# Editing an antibody against ribosomal protein uL22

The binder covers a patch of β-strands on bacterial large ribosomal subunit protein uL22, with aromatic side chains in the middle and charged helices and loops alongside.

Target: MAFAVARARYLRIAPRKLRLVADLIRGKTVEEARTMLAYSLKRGAPLLSKVLESAVANAEYVATERNERIDSEEMLVTWITVDEGPTLRRFRPQPRGRATRIRKRSSHVELWLGEAVEAEEGAGVKATR

Starting antibody Fv: VH: EVQLQESGPSLVKPSQTLSLTCSVTGDTSKNVFQSWIRKFPGNKLEYMGYIYDEEYINYHPSLKSRISITRDTSKNQYYLQLNSVTTEDTATYYCARDFGLYWGQGTSVTVSS VL: DIVLTQSPATLSVTPGDSVSLSCRASQSVSNDLHWYQQKSHESPRLLIKYASKSLSGIPSRFSGSGSGTDFTLSINSVETEDFGMYFCQQQYTKPMTFGGGTKLEIK

A model of the two together, with the target as the first chain:
């Protein structure tokens, strides 16, 4: 059983904004997550795509070290969590020489991959393709 | 089948260090989500922290100054140390694996003088 | 910290009754809400992940629903083995937190 994690710190995006993208991929397969991130227009999507690919690379490395075969496309994003990083305070130039104070928020993310935990479908009914 | 078993003292004096061991059998995987959770009198559960490996350890903010979670993969054991205990640390302590998929039986620890 | 409020605190029922246990989060946890059962003198047992996904080996009478802030664990036709504590747990934001629990007891 492969089990892998990737972390990215100091991402230049507010945690609330990044969590919206994380919600799209939580519980999805790697294949589904890649698709969702590739078609998302959200600024956080390319950031999470890099973290996802790092986690996949880690999973493949672990499998090789263990002499195991894995189907990384079918692994799940079993846990993704976004934490608040440092907030930088900046000044934005304004007309007539004035400046306003702005906050530059950052985020830390952890993305975990694991194998599917089988869920029981409704009683007596199975979905087939 | 994966099995977890907590061990350690059942009575610890205030200001001492609580040290617990989680012994794992039935799976020798090295990098797995391992955690410590405690249950206070009154049925309140607290997630104390977790370890994946020495680069990926996380602690509850309220415990960060006095908690240590470590492992010895050659023994397939995970350790909890909690420094400077008080009577408020009296609880049943559990180790858990794979985001709560597997739990140990728990060990009751009382902090009393 | 995200506070999970479970209600009722105690639910007294007769075997065969159907019941619903509530978990309310102080802010959205999306679907990152999980349910545990803990019987007397036993360790917690994970029943439901991601609000509604039952684990293998969990009786079909257990089901979960909800998203965001309001979640429900339903037990259809309670059996004598179901009595005990039920906890919800969120993993959306660190620190991970548990609800205060609902005690399911025999009437």

H: and L: mark the binder's heavy and light chains, each numbered sequentially; unprefixed residues belong to the target. Every structure and binding outcome here is computed, not measured. Each mutant is built on, and compared with, the best design so far, called the incumbent.

## Mutant 1

Problem: H:Phe99 packs against Phe3, Trp79 and Trp112. Determine whether H:Phe99 to Tyr retains, exceeds or falls short of the incumbent's predicted binding.

Solution: It falls far short, with no reliable pose. This aromatic cluster may lack room for the added hydroxyl.

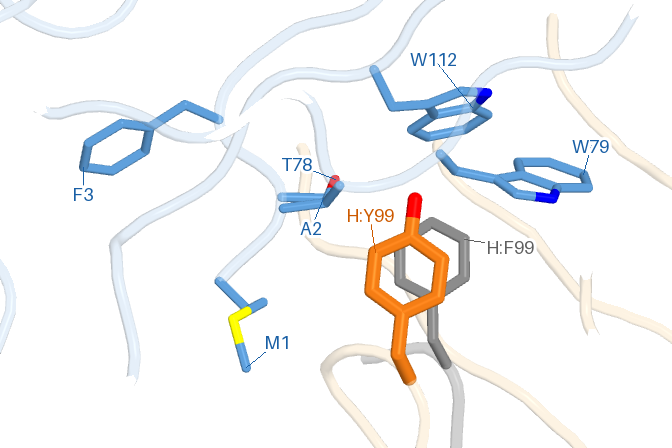
H:Phe99 to Tyr near Phe3, Trp79 and Trp112, with the old side chain gray, the new one orange and target residues blue. Here and below, any dashes link polar atoms that lie close in one sampled model; the text counts only contacts that most of the models share.

## Mutant 2

Problem: H:Tyr52 hydrogen-bonds to Phe3's backbone and contacts Phe3, Val5 and Trp112. L:Tyr92 hydrogen-bonds to Asp23 and lies against Arg19, Asp23 and Arg26. Are H:Tyr52 to Trp and L:Tyr92 to Phe together predicted to strengthen or weaken binding?

Solution: They are predicted to weaken it greatly, and the placement becomes uncertain. Both remove a hydroxyl, so either could be responsible.

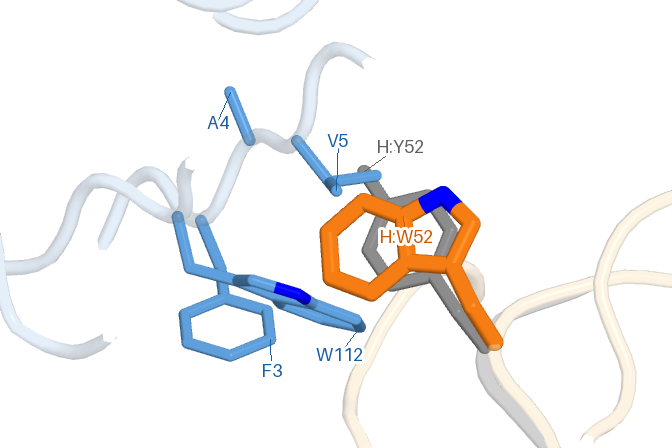
H:Tyr52 to Trp near Phe3, Val5 and Trp112.

## Mutant 3

Problem: H:Tyr50 rests against Trp79 and Trp112 and hydrogen-bonds to Glu110. What's the likely effect of H:Tyr50 to Leu?

Solution: Likely a large loss in binding, with no dependable pose. Leucine offers neither a ring for the tryptophans nor a donor for Glu110, and both may matter.

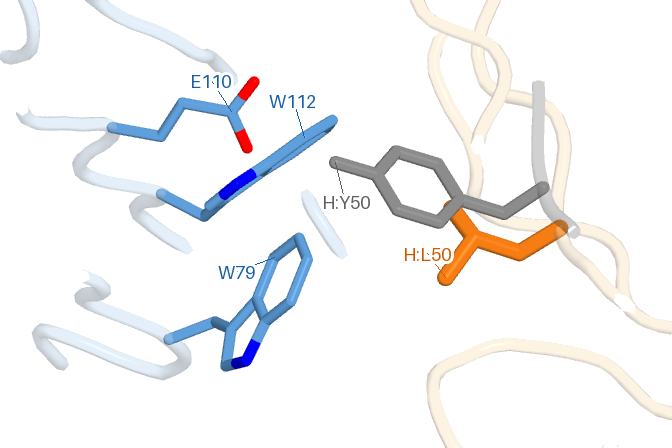
H:Tyr50 to Leu near Trp79, Glu110 and Trp112.

## Mutant 4

Problem: L:Tyr92 touches Arg19 and Arg26 and hydrogen-bonds to Asp23. Would L:Tyr92 to Phe alone change predicted binding?

Solution: Yes, it becomes far weaker, and no convincing pose emerges. Only the hydroxyl is removed, suggesting that this charged patch needs its hydrogen bond. This edit could by itself account for mutant 2.

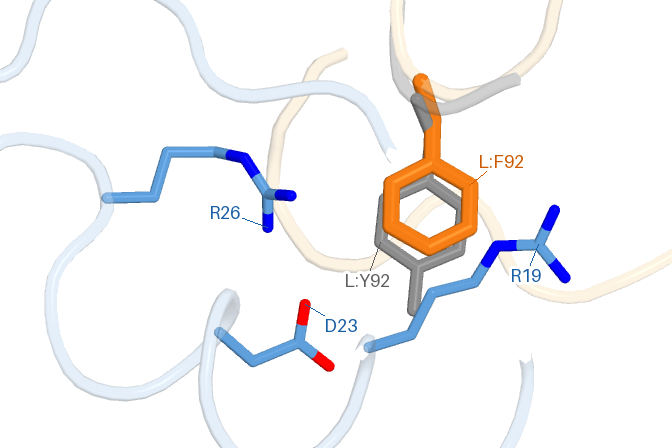
L:Tyr92 to Phe near Arg19, Asp23 and Arg26.

## Mutant 5

Problem: H:Asn31 only grazes Phe3 and Arg66. Will the modelled target be bound less tightly after H:Asn31 to Tyr?

Solution: No, more tightly, and this mutant becomes the incumbent. The tyrosine packs against Val62 and hydrogen-bonds to Glu65, apparently giving the binder a firmer hold on that helix.

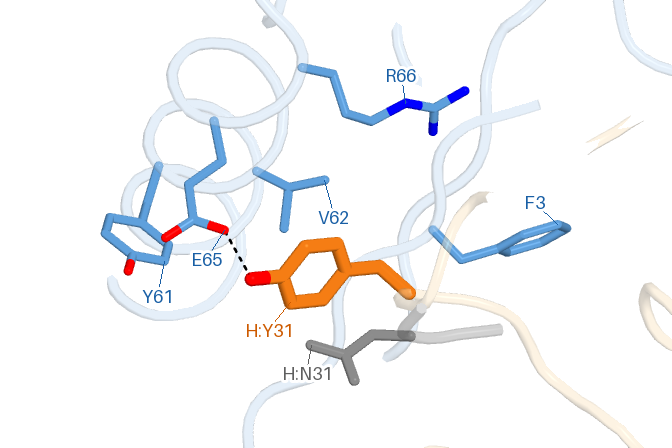
H:Asn31 to Tyr near Val62, Glu65 and Arg66.

## Mutant 6

Problem: H:Tyr52 bonds to Phe3's backbone and contacts Phe3, Val5 and Trp112. How does H:Tyr52 to Lys look for binding?

Solution: Poor; predicted binding deteriorates. Lysine still reaches Val5 and Trp112 but loses Phe3, the pose shifts, and H:Tyr50 leaves Trp112. A flexible, charged chain probably suits this nonpolar surface less well.

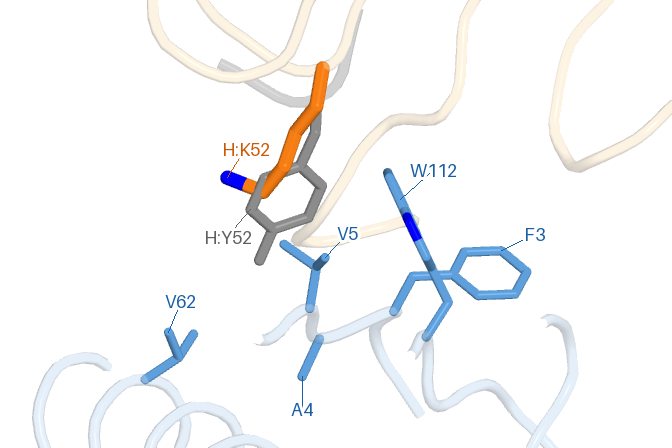
H:Tyr52 to Lys near Phe3, Val5 and Trp112.

## Mutant 7

Problem: H:Phe33 sits against Trp79 and Trp112. Determine whether H:Phe33 to Met retains, exceeds or falls short of the incumbent's predicted binding.

Solution: It exceeds it and is carried forward. Methionine keeps both tryptophan contacts, and its flexibility may let the binder settle better. In the shifted pose, H:Tyr31 packs against Glu65, H:Asp98 hydrogen-bonds to Ala2's backbone, and L:Tyr92's backbone bonds to Thr81.

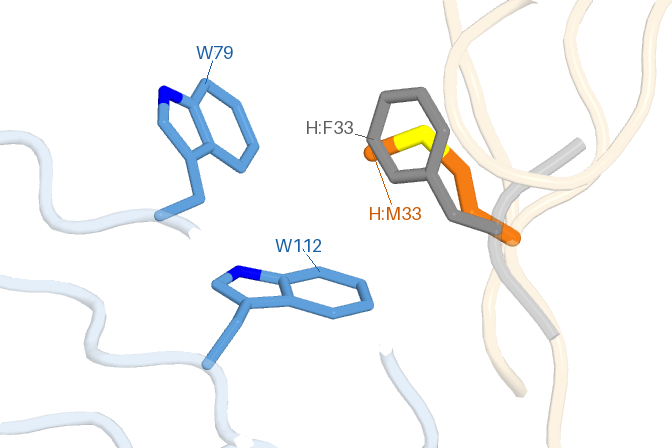
H:Phe33 to Met near Trp79 and Trp112.

## Mutant 8

Problem: L:Ser56 has no lasting target contact. Is L:Ser56 to Tyr predicted to strengthen or weaken binding?

Solution: Neither; predicted binding stays about the same, and the incumbent stands. Tyrosine reaches Ala123, while L:Tyr92's bond to Thr81 disappears. Such peripheral packing seems worth little.

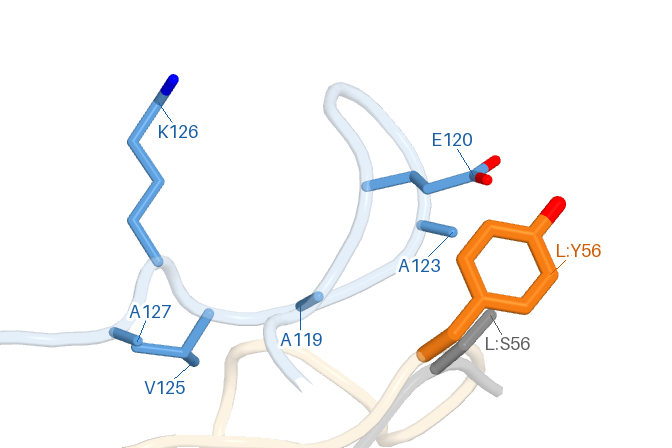
L:Ser56 to Tyr near Ala119, Glu120 and Ala123.

## Mutant 9

Problem: L:Asn31 just brushes Arg26. What's the likely effect of L:Asn31 to Phe?

Solution: Likely no real change, so the edit is dropped. The ring lies against Arg26 and L:Lys94 gains contact with Thr81, but L:Tyr92's bond to Thr81 goes. These changes may roughly cancel.

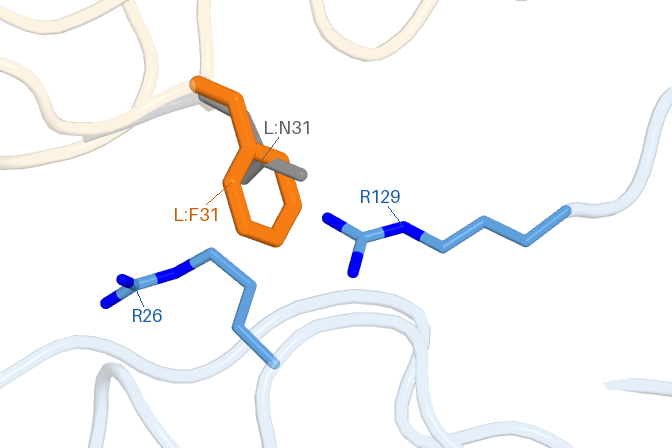
L:Asn31 to Phe near Arg26 and Arg129.

## Mutant 10

Problem: H:Phe99 now contacts Ala2, Trp79 and Trp112, and L:Tyr50 hydrogen-bonds to Thr78's backbone. Would H:Phe99 to Asn with L:Tyr50 to Trp change predicted binding?

Solution: No, hardly at all, and neither edit is kept. The pose shifts, with H:Asn99 scarcely reaching Trp79 and L:Trp50 spreading over Arg26, Gly27 and Thr78. At Thr81, L:Lys94 packing again replaces the L:Tyr92 bond. The tryptophan may compensate for the lost phenylalanine, but neither edit is tested alone.

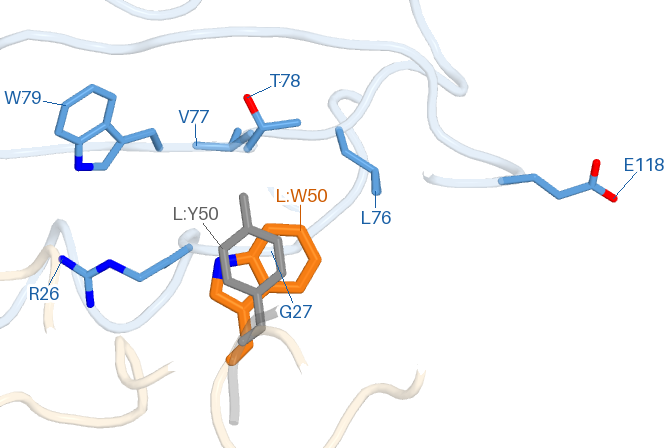
L:Tyr50 to Trp near Arg26, Gly27 and Thr78.

## Mutant 11

Problem: L:Ser30 lightly touches Asp23 and Arg26. Will the modelled target be bound less tightly after L:Ser30 to Asp?

Solution: No, about equally tightly, and the incumbent stays. The aspartate forms a salt bridge with Arg26 but presses against the like-charged Asp23, so repulsion plausibly offsets attraction.

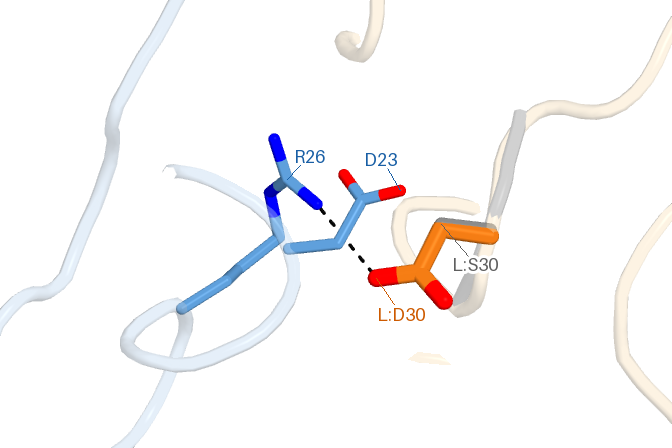
L:Ser30 to Asp near Asp23 and Arg26.

## Mutant 12

Problem: H:Gln34 makes no consistent target contact, while L:Gln91 packs against Trp79 and hydrogen-bonds to it through its own backbone. How do H:Gln34 to Trp and L:Gln91 to Leu together look for binding?

Solution: Promising: predicted binding improves, and both edits enter the incumbent. L:Leu91 keeps the same contacts, and H:Trp34 still makes no steady ones. The pose shifts: H:Tyr31 forms a backbone-to-backbone hydrogen bond with Phe3, H:Val32 and H:Asp98 pack against Phe3, and contacts with Met1 and Ala2 are lost. Leucine may suit the nonpolar face of Trp79, or H:Trp34 may reposition its loop; the credit cannot be divided.

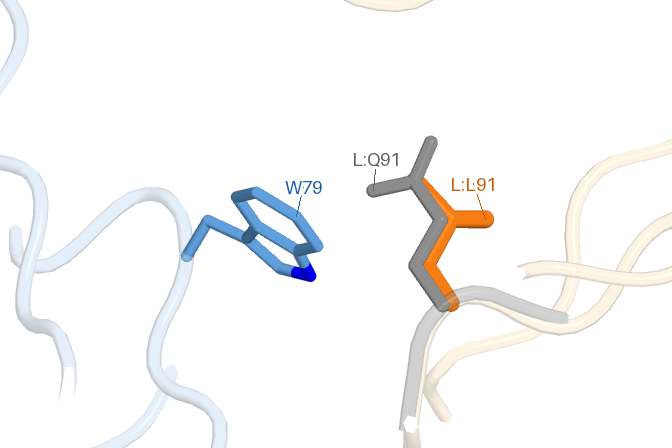
L:Gln91 to Leu near Trp79.

## Mutant 13

Problem: H:Tyr31 now packs along Val62, Glu65 and Arg66 and hydrogen-bonds to Glu65 and Phe3's backbone. Determine whether H:Tyr31 to Asn retains, exceeds or falls short of the incumbent's predicted binding.

Solution: It falls short. Asparagine touches Val62 and bonds to Arg66 but loses Glu65 and Phe3, and H:Tyr52, H:Asp98 and H:Phe99 stop packing against Phe3. The tyrosine seems to steady its neighbours too.

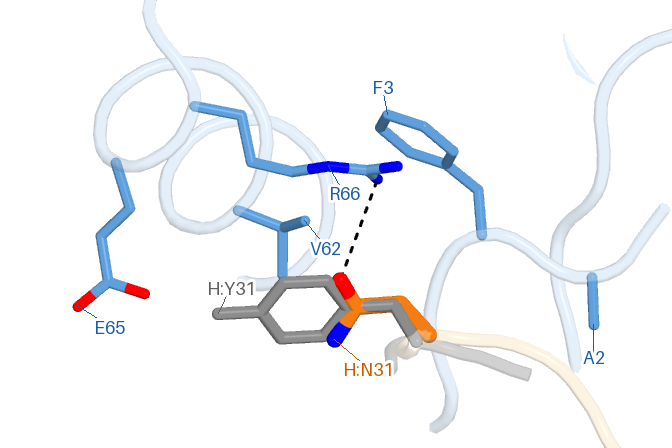
H:Tyr31 to Asn near Phe3, Val62, Glu65 and Arg66.

## Mutant 14

Problem: H:Tyr31 links Phe3 with the Val62 helix, while H:Trp34 has no stable target contact. Are H:Tyr31 to Asn and H:Trp34 to Gln together predicted to strengthen or weaken binding?

Solution: They are predicted to weaken it. H:Asn31 keeps only Val62, H:Gln34 finds no steady partner, and H:Phe99 loses Phe3. Losing the tyrosine is enough in mutant 13, so the role of H:Trp34 remains unclear.

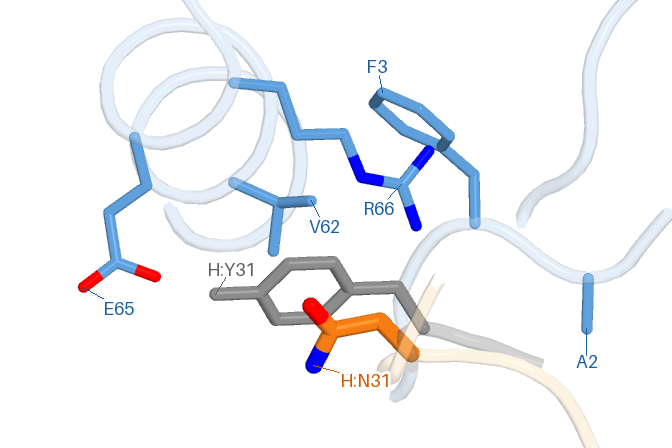
H:Tyr31 to Asn near Ala2, Phe3, Val62, Glu65 and Arg66.

## Mutant 15

Problem: H:Tyr31 contacts Phe3, Val62, Glu65 and Arg66, while L:Ser54 has no regular target partner. What's the likely effect of H:Tyr31 to Arg with L:Ser54 to Leu?

Solution: Likely a loss in binding. The arginine touches Val62 and forms a salt bridge with Glu65, but sits near the like-charged Arg66 and lacks the Phe3 bond. H:Tyr56 also loses Ala6. L:Leu54 makes no lasting contact, so the arginine is the likelier cause, though unproven.

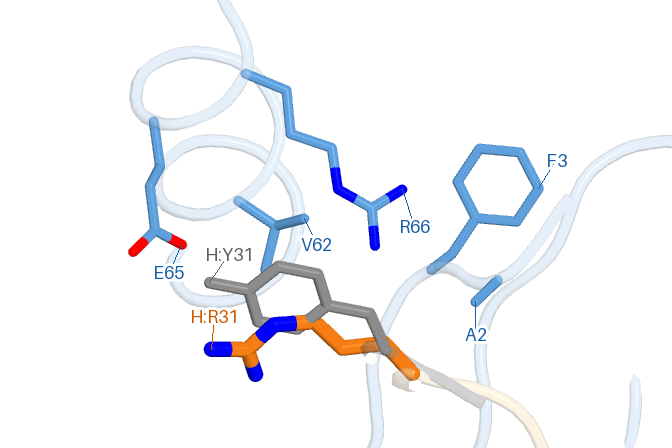
H:Tyr31 to Arg near Val62, Glu65 and Arg66.

## Mutant 16

Problem: H:Tyr52 contacts Phe3, Val5 and Trp112 and bonds to Phe3's backbone; H:Phe99 meets Phe3, Trp79 and Trp112. Would H:Tyr52 to Lys with H:Phe99 to Met change predicted binding?

Solution: Yes, it becomes far weaker. Lysine keeps Val5 and Trp112, and methionine only Trp79. As the pose shifts, H:Tyr31 loses its Phe3 bond and Glu65 packing, and H:Tyr50 leaves Trp112. The lysine is already unfavorable in mutant 6, and removing both rings from Phe3 may compound the damage.

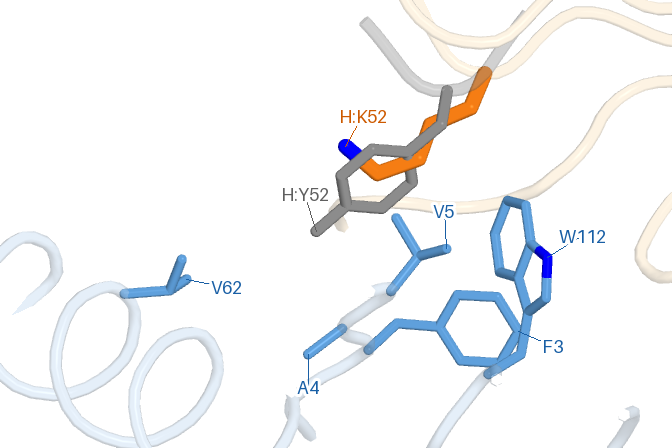
H:Tyr52 to Lys near Phe3, Val5 and Trp112.

## What the target wants

The best design is mutant 12, predicted to bind far better than the start. It carries H:Asn31 to Tyr, H:Phe33 to Met, H:Gln34 to Trp and L:Gln91 to Leu.

Final sequence: VH: EVQLQESGPSLVKPSQTLSLTCSVTGDTSKYVMWSWIRKFPGNKLEYMGYIYDEEYINYHPSLKSRISITRDTSKNQYYLQLNSVTTEDTATYYCARDFGLYWGQGTSVTVSS VL: DIVLTQSPATLSVTPGDSVSLSCRASQSVSNDLHWYQQKSHESPRLLIKYASKSLSGIPSRFSGSGSGTDFTLSINSVETEDFGMYFCQQLYTKPMTFGGGTKLEIK

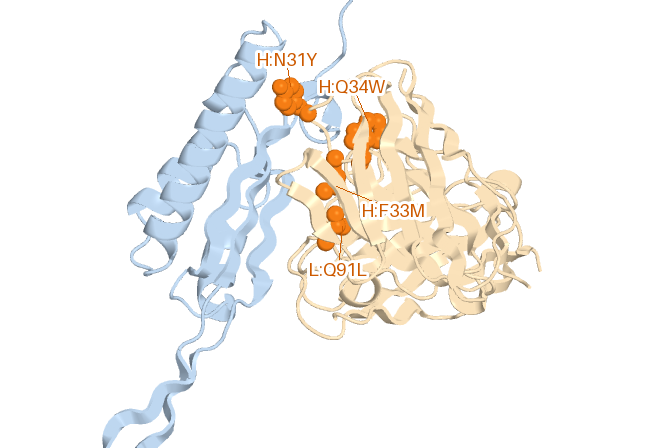
The final complex, with the target pale blue, the binder pale orange and side chains differing from the start as orange spheres.

The predictions favor nonpolar packing around Phe3, Trp79 and Trp112, supplied by H:Met33, H:Phe99, L:Leu91 and L:Met96. Around that core they favor tyrosines that both pack and hydrogen-bond: H:Tyr31 to Glu65, H:Tyr50 to Glu110, H:Tyr52 to Phe3's backbone and L:Tyr92 to Asp23. Salt bridges from H:Lys30 to Glu65, L:Asp32 to Arg26, and L:Lys94 to Asp83 and Glu110 also appear in the model but go untested.

The predictions argue against replacing those tyrosines or adding a hydroxyl to H:Phe99. They give little reward for extra peripheral rings, or for a salt bridge that also brings like charges together.